The target was the putative uridine kinase C227.14 from Schizosaccharomyces pombe: MALQVDAPDVSSYDELYNRAVELLKHQQRVLIGLAGGPGSGKSTLCAILAKAWNERFGSEIVKIIPMDGFHYSLEELDRFDNPEKARALRGAEWTFDADLFYSLVRLMKKITDRELYAPSFDHAIGDPVVDDICVEPKNRILIFEGNYLLLNKPPWSDACKLYDIKAYLPVEHSVARARVAHRHLVSGLCATEEEAIERTDRNDMINLTFVEKNMVTPDIVLQQLRLKTVKTSSL

The starting binder was a 118-residue nanobody: QWQLVESGGGLVQAGGSLRLSCTASGFTFSRYYMGWYRQTAGNEREWVAFITWGGKTTYADSVKGRFTISRDNAKNTVYLQMNSLKPEDTAVYYCAKIYYETGSFDYWGQGTPVTVSS

Backbone model:
């Protein structure tokens, strides 16, 4: 039985792929800084690209390092001057450990011949997990992804000097707002749609606007991921 | 101002052991990779071991199974336990905070010399 299903259309990102592959001809590791505000879909896009590109290469040449792992922990936020504000506005630029992020970008740019580790974020725990992502020498393309990767503010802007390719995934505000509000509702963070929208407007949409107004010029502006219809084999 | 101070080096016979210590000040120690490097006269510094902020360790092939890096974040101290020492381990050993800038990429203490006699 042959079925037609929708699958991600990754061909729109061939320019990004081709730039990265060209750089691999003369350097061991290529760093891509992929930014997008809350609700842009950057995490989903990066996962789809990594899968497609790794399949094309036949090995795990691409590794994704989400900025989420660089959140200050809840314990660290409790030591801020206003801990209630810090927890309420978690996701704002200043609630991330930008110095640690920059330190790891430098490390991964320079050291390519051994295992290194980056933190991840566990949404069930609500906190970073240290040393959760292993970066190996075979991971020659590193995609850093997050809200603030192209922010024109040190140390984020210092990290930009180390990315080989600066990519930005824009999103229309109404699309972002709907996506983020839905996520807050589904995750149980908010009990009603009205609460989810209000929280989104008070926090996530402010962060989106902040990114848009304060970013360095990207090398490439990405399109939102589209689907294409493909035919599955008879099974 | 940040500072790294190595200690524990000395003269030891082949097959012996030494424990190096490095005490850090002036930065948030627990947030950085720490490492040990070593250098012989006329050569570039050679990486020996790293320890992540969460305690995972990696080693150069030449020292695996003989050296152990550890850290005590409460005391801002990183250690290198060196066992089964060989004459080729003779070097000045440097503690490092892993911090890279364009044009400068590791931050070093003054070093502690280790001599392994045959």
């Amino acid at each position: 039985m042959a079925l037609q299903v929708d699958a991600p259309d990754v061909s729109s990102y061939d320019e990004l792929y081709n730039r990265a592959v060209e750089l691999l001809k003369h350097q061991q590791r290529v760093l891509i800084g992929l930014a997008g505000g809350p609700g842009s879909g950057k995490s989903t896009l990066c996962a789809i690209l990594a899968k497609a590109w790794n399949e094309r290469f036949g090995s795990e040449i691409v590794k994704i390092i989400p900025m989420d792992g660089f959140h200050y922990s809840l314990e660290e936020l409790d030591r801020f001057d206003n801990p209630e504000k810090a927890r309420a506005l978690r996701g704002a630029e200043w609630t991330f450990d930008a110095d640690l992020f920059y330190s790891l970008v430098r490390l991964m740019k320079k050291i390519t011949d051994r295992e290194l580790y980056a933190p991840s974020f566990d949404h069930a725990i609500g906190d970073p997990v240290v040393d959760d992502i292993c970066v190996e020498p075979k991971n020659r393309i590193l995609i850093f992804e997050g809200n603030y990767l192209l922010l024109n503010k040190p140390p984020w802007s210092d990290a930009c000097k180390l990315y080989d390719i600066k990519a930005y995934l824009p999103v229309e505000h109404s699309v972002a707002r709907a996506r983020v509000a839905h996520r807050h509702l589904v995750s149980g963070l908010c009990a009603t749609e009205e609460e989810a929208i209000e929280r989104t407007d008070r926090n996530d949409m402010i962060n989106l606007t902040f990114v848009e107004k304060n970013m360095v010029t990207p090398d490439i502006v990405l399109q939102q991921l589209r689907l294409k219809t493909v035919k599955t084999s008879s099974l | 101002q940040w500072q790294l101070v190595e200690s524990g080096g000395g003269l030891v016979q082949a097959g012996g052991s030494l424990r190096l210590s490095c005490t850090a000040s002036g930065f948030t120690f627990s947030r950085y990779y720490m490492g040990w490097y070593r250098q012989t006269a006329g050569n570039e510094r050679e990486w020996v071991a790293f320890i992540t902020w969460g305690g995972k360790t990696t080693y150069a092939d030449s020292v695996k199974g003989r050296f152990t890096i550890s850290r005590d974040n409460a005391k801002n101290t990183v250690y290198l336990q060196m066992n089964s020492l060989k004459p080729e381990d003779t070097a000045v050993y440097y503690c490092a905070k892993i911090y890279y800038e364009t044009g400068s990429f590791d931050y070093w203490g003054q070093g502690t010399p280790v001599t392994v006699s045959s």

The site combined a hydrophobic patch, formed by target helix residues L100, L104 and L107 with nearby I111, L116 and Y117, and a charged border. Target E76, D97, D99, E115 and D131 supplied negative charge, and R106, K110 and R114 positive charge. Numbering runs sequentially along each chain and follows no antibody scheme. All structures and binding effects here were computed, not observed.

Each variant was compared with the template, the best design up to that point. The first made the CDR3 swaps I98W and Y99R in the starting nanobody, which had no reliable pose from which to read contacts. The model suggested equally poor recognition. The new side chains could not be placed reliably either.

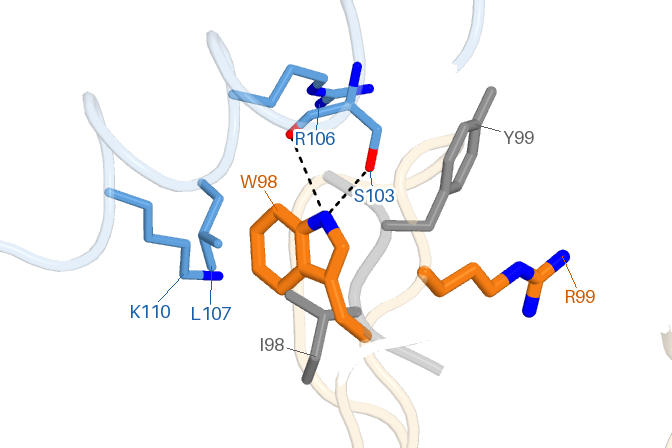
I98W and Y99R are shown with old side chains in gray, new ones in orange, and target S103, R106, L107 and K110 in blue. These views use one predicted model apiece and draw its polar contacts as dashes; the text counts only contacts that most of the models share.

Y99R was then paired with G103Y, also in CDR3. With both in place, predicted engagement was as poor as before, and the pose stayed uncertain.

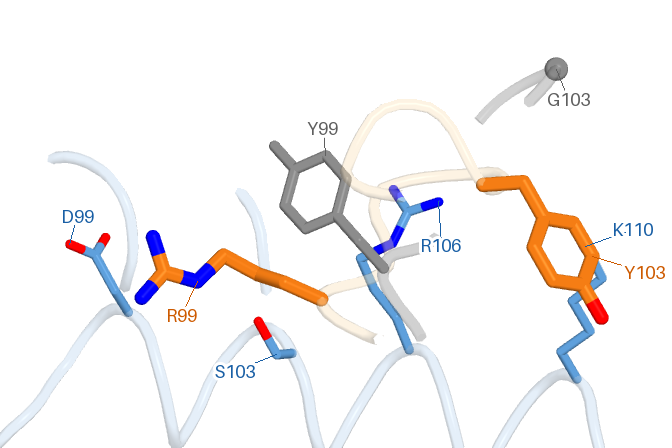
Y99R and G103Y are shown with target D99, S103, R106 and K110.

Another variant combined I98F with Y99R. It was expected to bind just as poorly, with phenylalanine no more able than tryptophan to settle the pose.

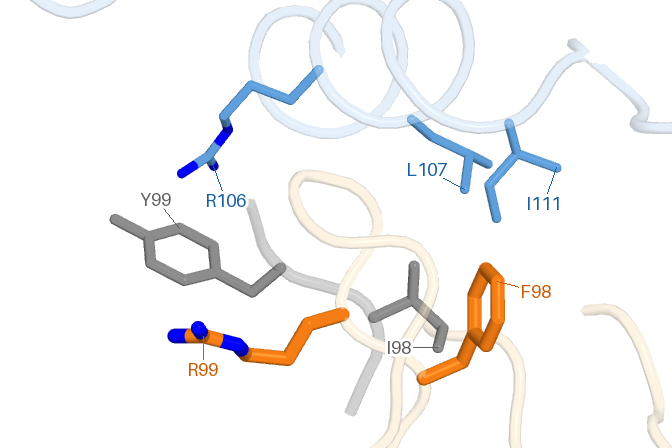
I98F and Y99R appear with target R106, L107 and I111.

Y99V alone put a small, branched side chain in place of the ring. Computed affinity was on par with the start and the pose remained undefined, but this variant became the template.

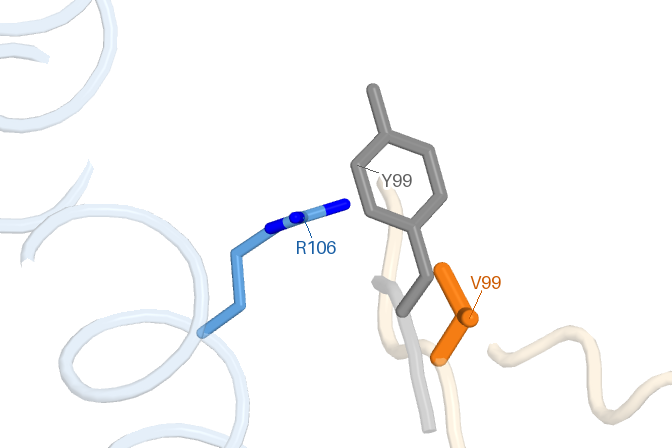
Y99V is shown with target R106.

V99R and S104P came next, both in CDR3. The model suggested no change in recognition and still offered no dependable pose, so valine stayed.

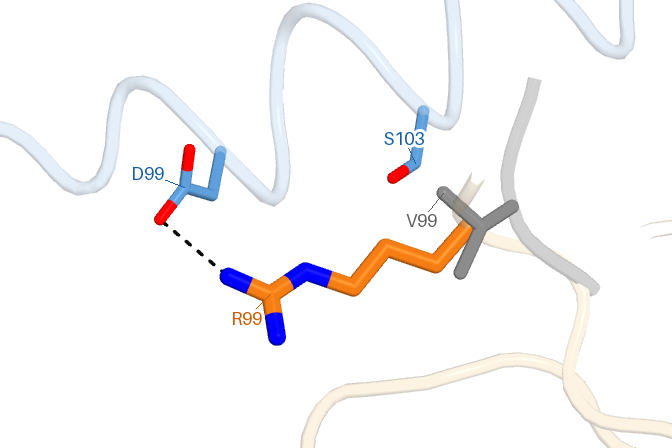
V99R appears with target D99 and S103, the old binder overlaid on the new pose.

R31N in CDR1 and F50Q in CDR2 replaced two residues whose contacts were still unknown. The target was predicted to be better engaged, and both swaps were kept. A defined interface appeared, with binder N31 against target L100. Binder Q50 lay along target R114 and hydrogen-bonded to it and to the E115 backbone. Those directional bonds may have helped fix the pose, although neither swap was tested alone.

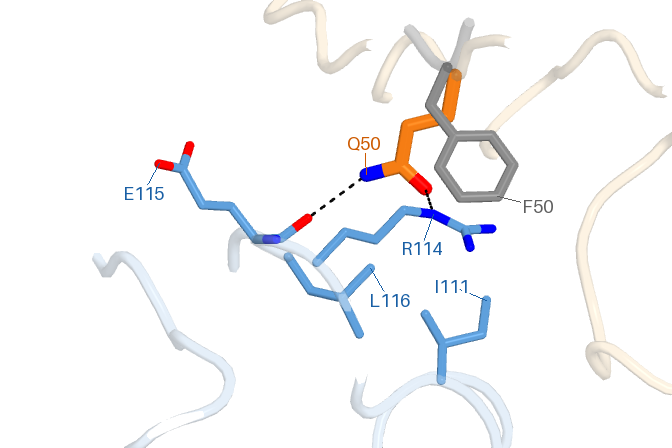
F50Q is shown with target I111, R114, E115 and L116.

Y33M and Q50I changed that glutamine and a CDR1 tyrosine, which rested on target L107 and L116 and hydrogen-bonded to the Y117 backbone. Weaker binding was expected, and the template stood. The pose became uncertain again, perhaps because neither new side chain could supply the old hydrogen bonds.

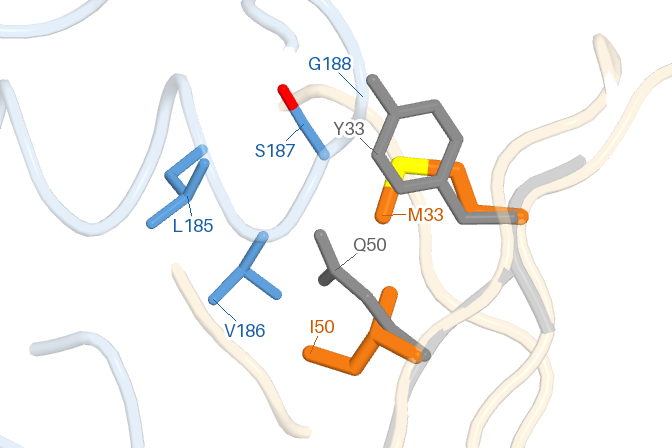
Y33M and Q50I appear with target L185, V186, S187 and G188, the old binder overlaid on the new pose.

N31R and V99P replaced the asparagine on target L100 and a valine that only grazed target R106 and L107. In silico, affinity improved greatly, and this became the template. Binder R31 formed a salt bridge with target D97, while P99 nestled against target R106, L107 and K110. Charge pairing and a stiffer, better-seated CDR3 could both have contributed. The gain came even though binder K97 now sat near the similarly charged target R106.

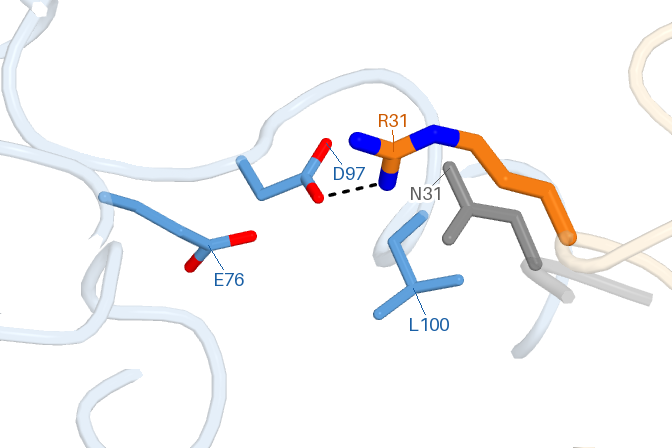
N31R is shown with target E76, D97 and L100.

Q50F alone removed the amide bonded to target R114 and the E115 backbone. The model suggested that this hindered recognition, so glutamine stayed. The ring contacted target I111, R114 and L116, and binder K97 was no longer close to target R106. In this template, those changes apparently did not repay the lost hydrogen bonds.

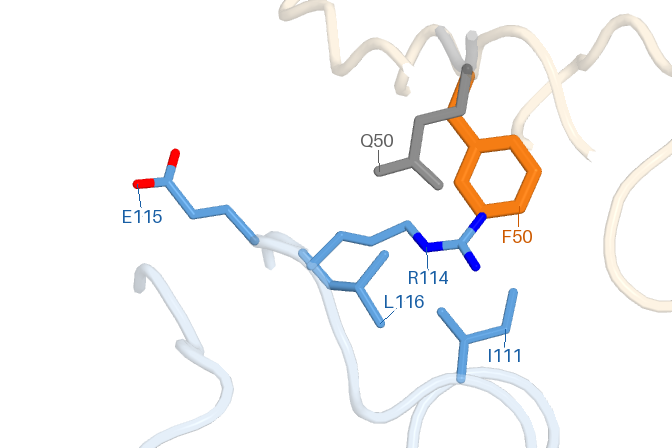
Q50F is shown with target I111, R114, E115 and L116.

Q50F was next joined by G35A, at a CDR1 position with no consistent target contact. Predicted engagement was probably worse, and neither swap was kept. Binder A35 found no steady partner, and F50 touched only target L116. Binder R31 gained contacts with target D99 and S103, and P99 with target S103, but the missing glutamine bonds may again have mattered more.

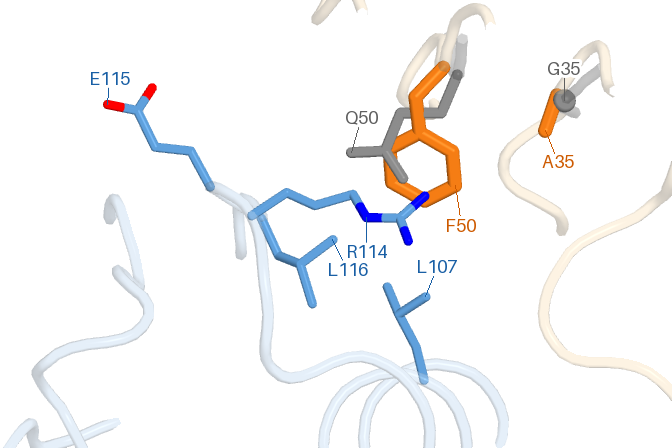
Q50F and G35A appear with target L107, R114, E115 and L116.

Q50F, I98M and P99R together replaced the glutamine, an isoleucine lying on target I111, and the proline against target R106, L107 and K110. This variant was expected to bind far worse and was dropped. No reliable pose remained. Arginine beside two basic target residues was a reasonable suspect, though the three effects could not be separated.

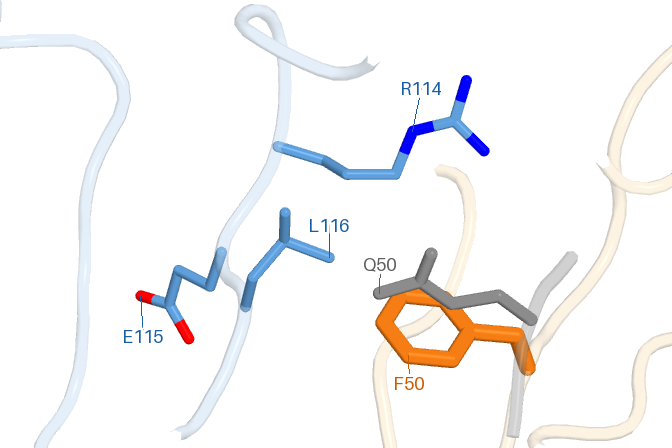
Q50F is shown with target R114, E115 and L116.

R31K, which altered the residue paired with target D97, was then combined with Q50F and P99R. Computed affinity fell sharply, leaving the template unchanged. Lysine preserved the charge at position 31, yet the binder again lacked a settled placement.

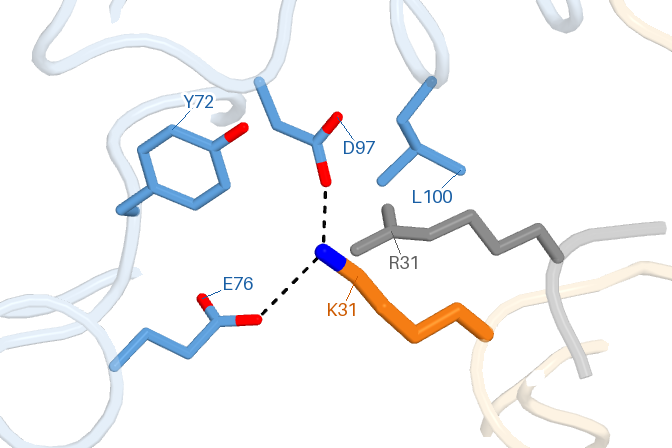
R31K appears with target Y72, E76, D97 and L100.

T58N and P99R changed a CDR2 threonine touching target R114 and the same proline. The model suggested much poorer recognition, and the variant was set aside. Here the pose was lost even with Q50 intact, which strengthened the case against the shared P99R swap.

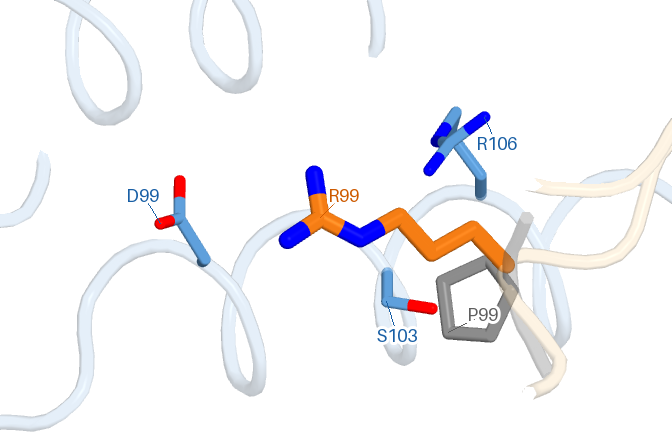
P99R appears with target D99, S103 and R106, the old binder overlaid on the new pose.

S30R, W53F and T58I came together. Binder S30 had no regular partner, W53 lay on target L100, L104 and P119, and T58 touched target R114. Predicted engagement improved, and all three were carried forward. Binder R30 formed salt bridges with target E76 and D97, F53 retained both leucines, and I58 met target E115. Binder R31 also gained a salt bridge to target D99 and a backbone hydrogen bond to target S103. Fuller pairing with the acidic border was a plausible explanation, but no swap was isolated.

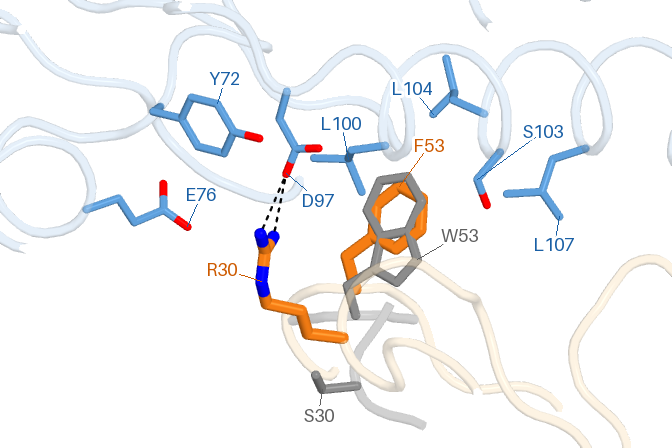
W53F and S30R are shown with target residues including E76, D97, L100 and L104.

Y100E changed a CDR3 tyrosine that made no lasting contact. Binding was expected to be about the same, and tyrosine stayed. The glutamate only brushed target I111. Binder T102 and the E101 backbone gained hydrogen bonds to target R106 and K110, respectively, while binder Y32 lost its bond to R106, so the changes may have roughly cancelled.

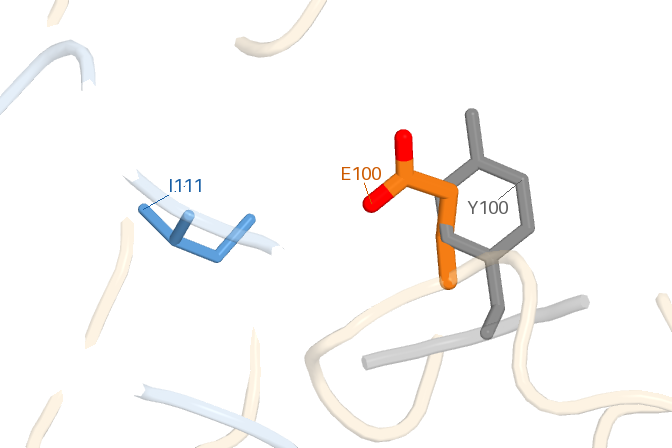
Y100E is shown with target I111.

T52N replaced a CDR2 threonine hydrogen-bonded to target D131. In silico, affinity declined steeply, and threonine was retained. Asparagine still bonded to D131, so that contact did not explain the drop. Elsewhere, binder Y32 lost its bond to target R106 and P99 left target K110, while binder E101 gained a salt bridge to R106, hinting at a wider shift in fit.

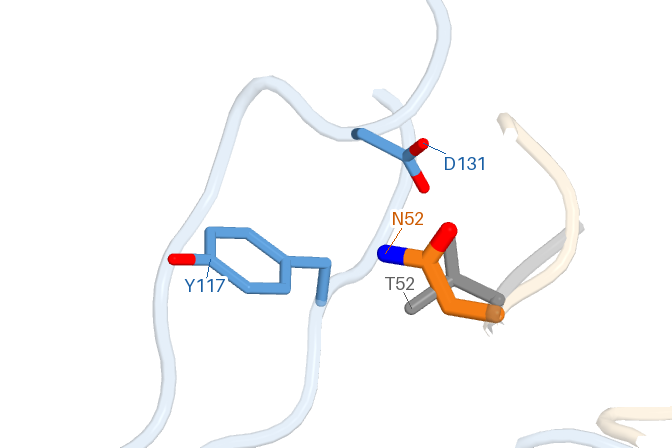
T52N appears with target Y117 and D131.

E101P, T102S and F105Y altered three CDR3 residues without stable target contacts. The model suggested weaker recognition, and the template stood. Binder P101 and S102 only skimmed target K110, and Y105 remained unengaged. Other contacts were added, including binder I58 against target Y117, so the interface gave no clear reason for the decline.

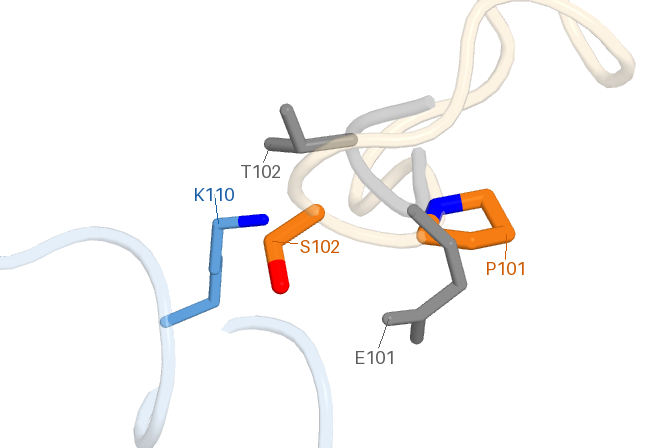
T102S and E101P are shown with target K110.

Q50F, T102S and S104D replaced the glutamine bonded to target R114 and E115, along with two CDR3 residues lacking steady partners. The target was predicted to be better engaged, and this became the template. Binder F50 lay against target I111, R114 and L116, while S102 and D104 made no consistent contact. Binder T52 and I58 gained packing against target D131 and Y117, respectively, and the binder G54 backbone lost its bond to D131. The same ring contacts had accompanied a predicted loss earlier, so the difference presumably lay in the changed template or the companion swaps.

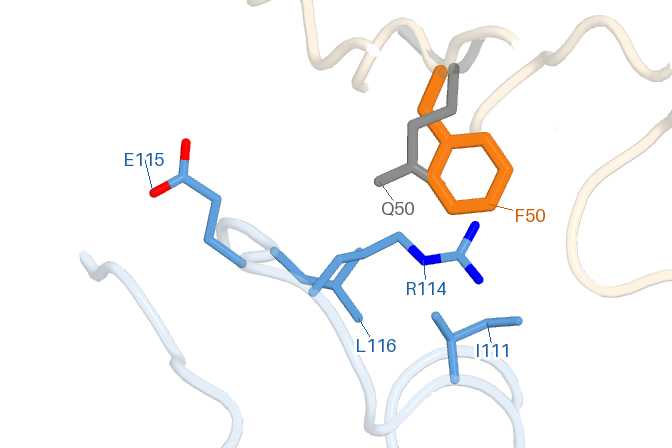
Q50F is shown with target I111, R114, E115 and L116.

That variant was the best overall, predicted to bind far better than the start and with a confidently modelled interface: QWQLVESGGGLVQAGGSLRLSCTASGFTFRRYYMGWYRQTAGNEREWVAFITFGGKTIYADSVKGRFTISRDNAKNTVYLQMNSLKPEDTAVYYCAKIPYESGDFDYWGQGTPVTVSS

It carried S30R, W53F, T58I, Y99P, T102S and S104D, with positions 31 and 50 back at their original residues.

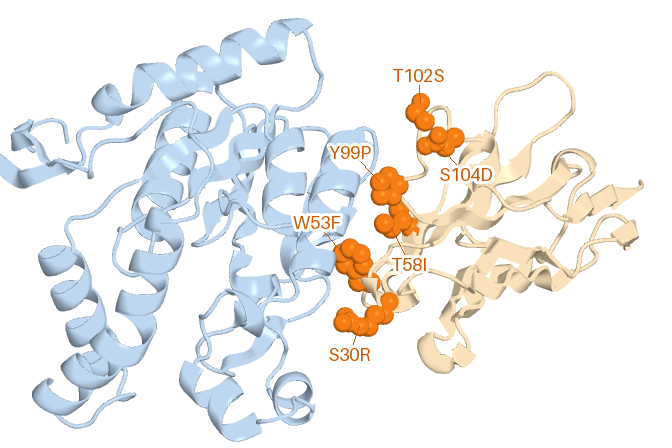
The final complex shows the target in pale blue, the binder in pale orange, and side chains that differ from the start as orange spheres.

Overall, the predictions favored a binder that covered the hydrophobic patch and matched its acidic edge. That meant arginines at binder positions 30 and 31 facing the target's D97 and D99 region, an aromatic ring at 53 on target L100 and L104, and tyrosine at 33 to cover target L107 and L116 while bonding to the Y117 backbone. They favored proline at 99 against target R106, L107 and K110, and threonine at 52 beside target D131. Binder Y32 on target R106, W47 on target R114, and K56 and I58 on target Y117 completed the surface. Position 50 accepted either glutamine's hydrogen bonds or phenylalanine's packing, depending on the surrounding sequence.

The predictions argued most directly against asparagine at 52. They also disfavored the Y33M and Q50I pair and the E101P, T102S and F105Y combination, and no variant with arginine at 99 ever reached a reliable pose.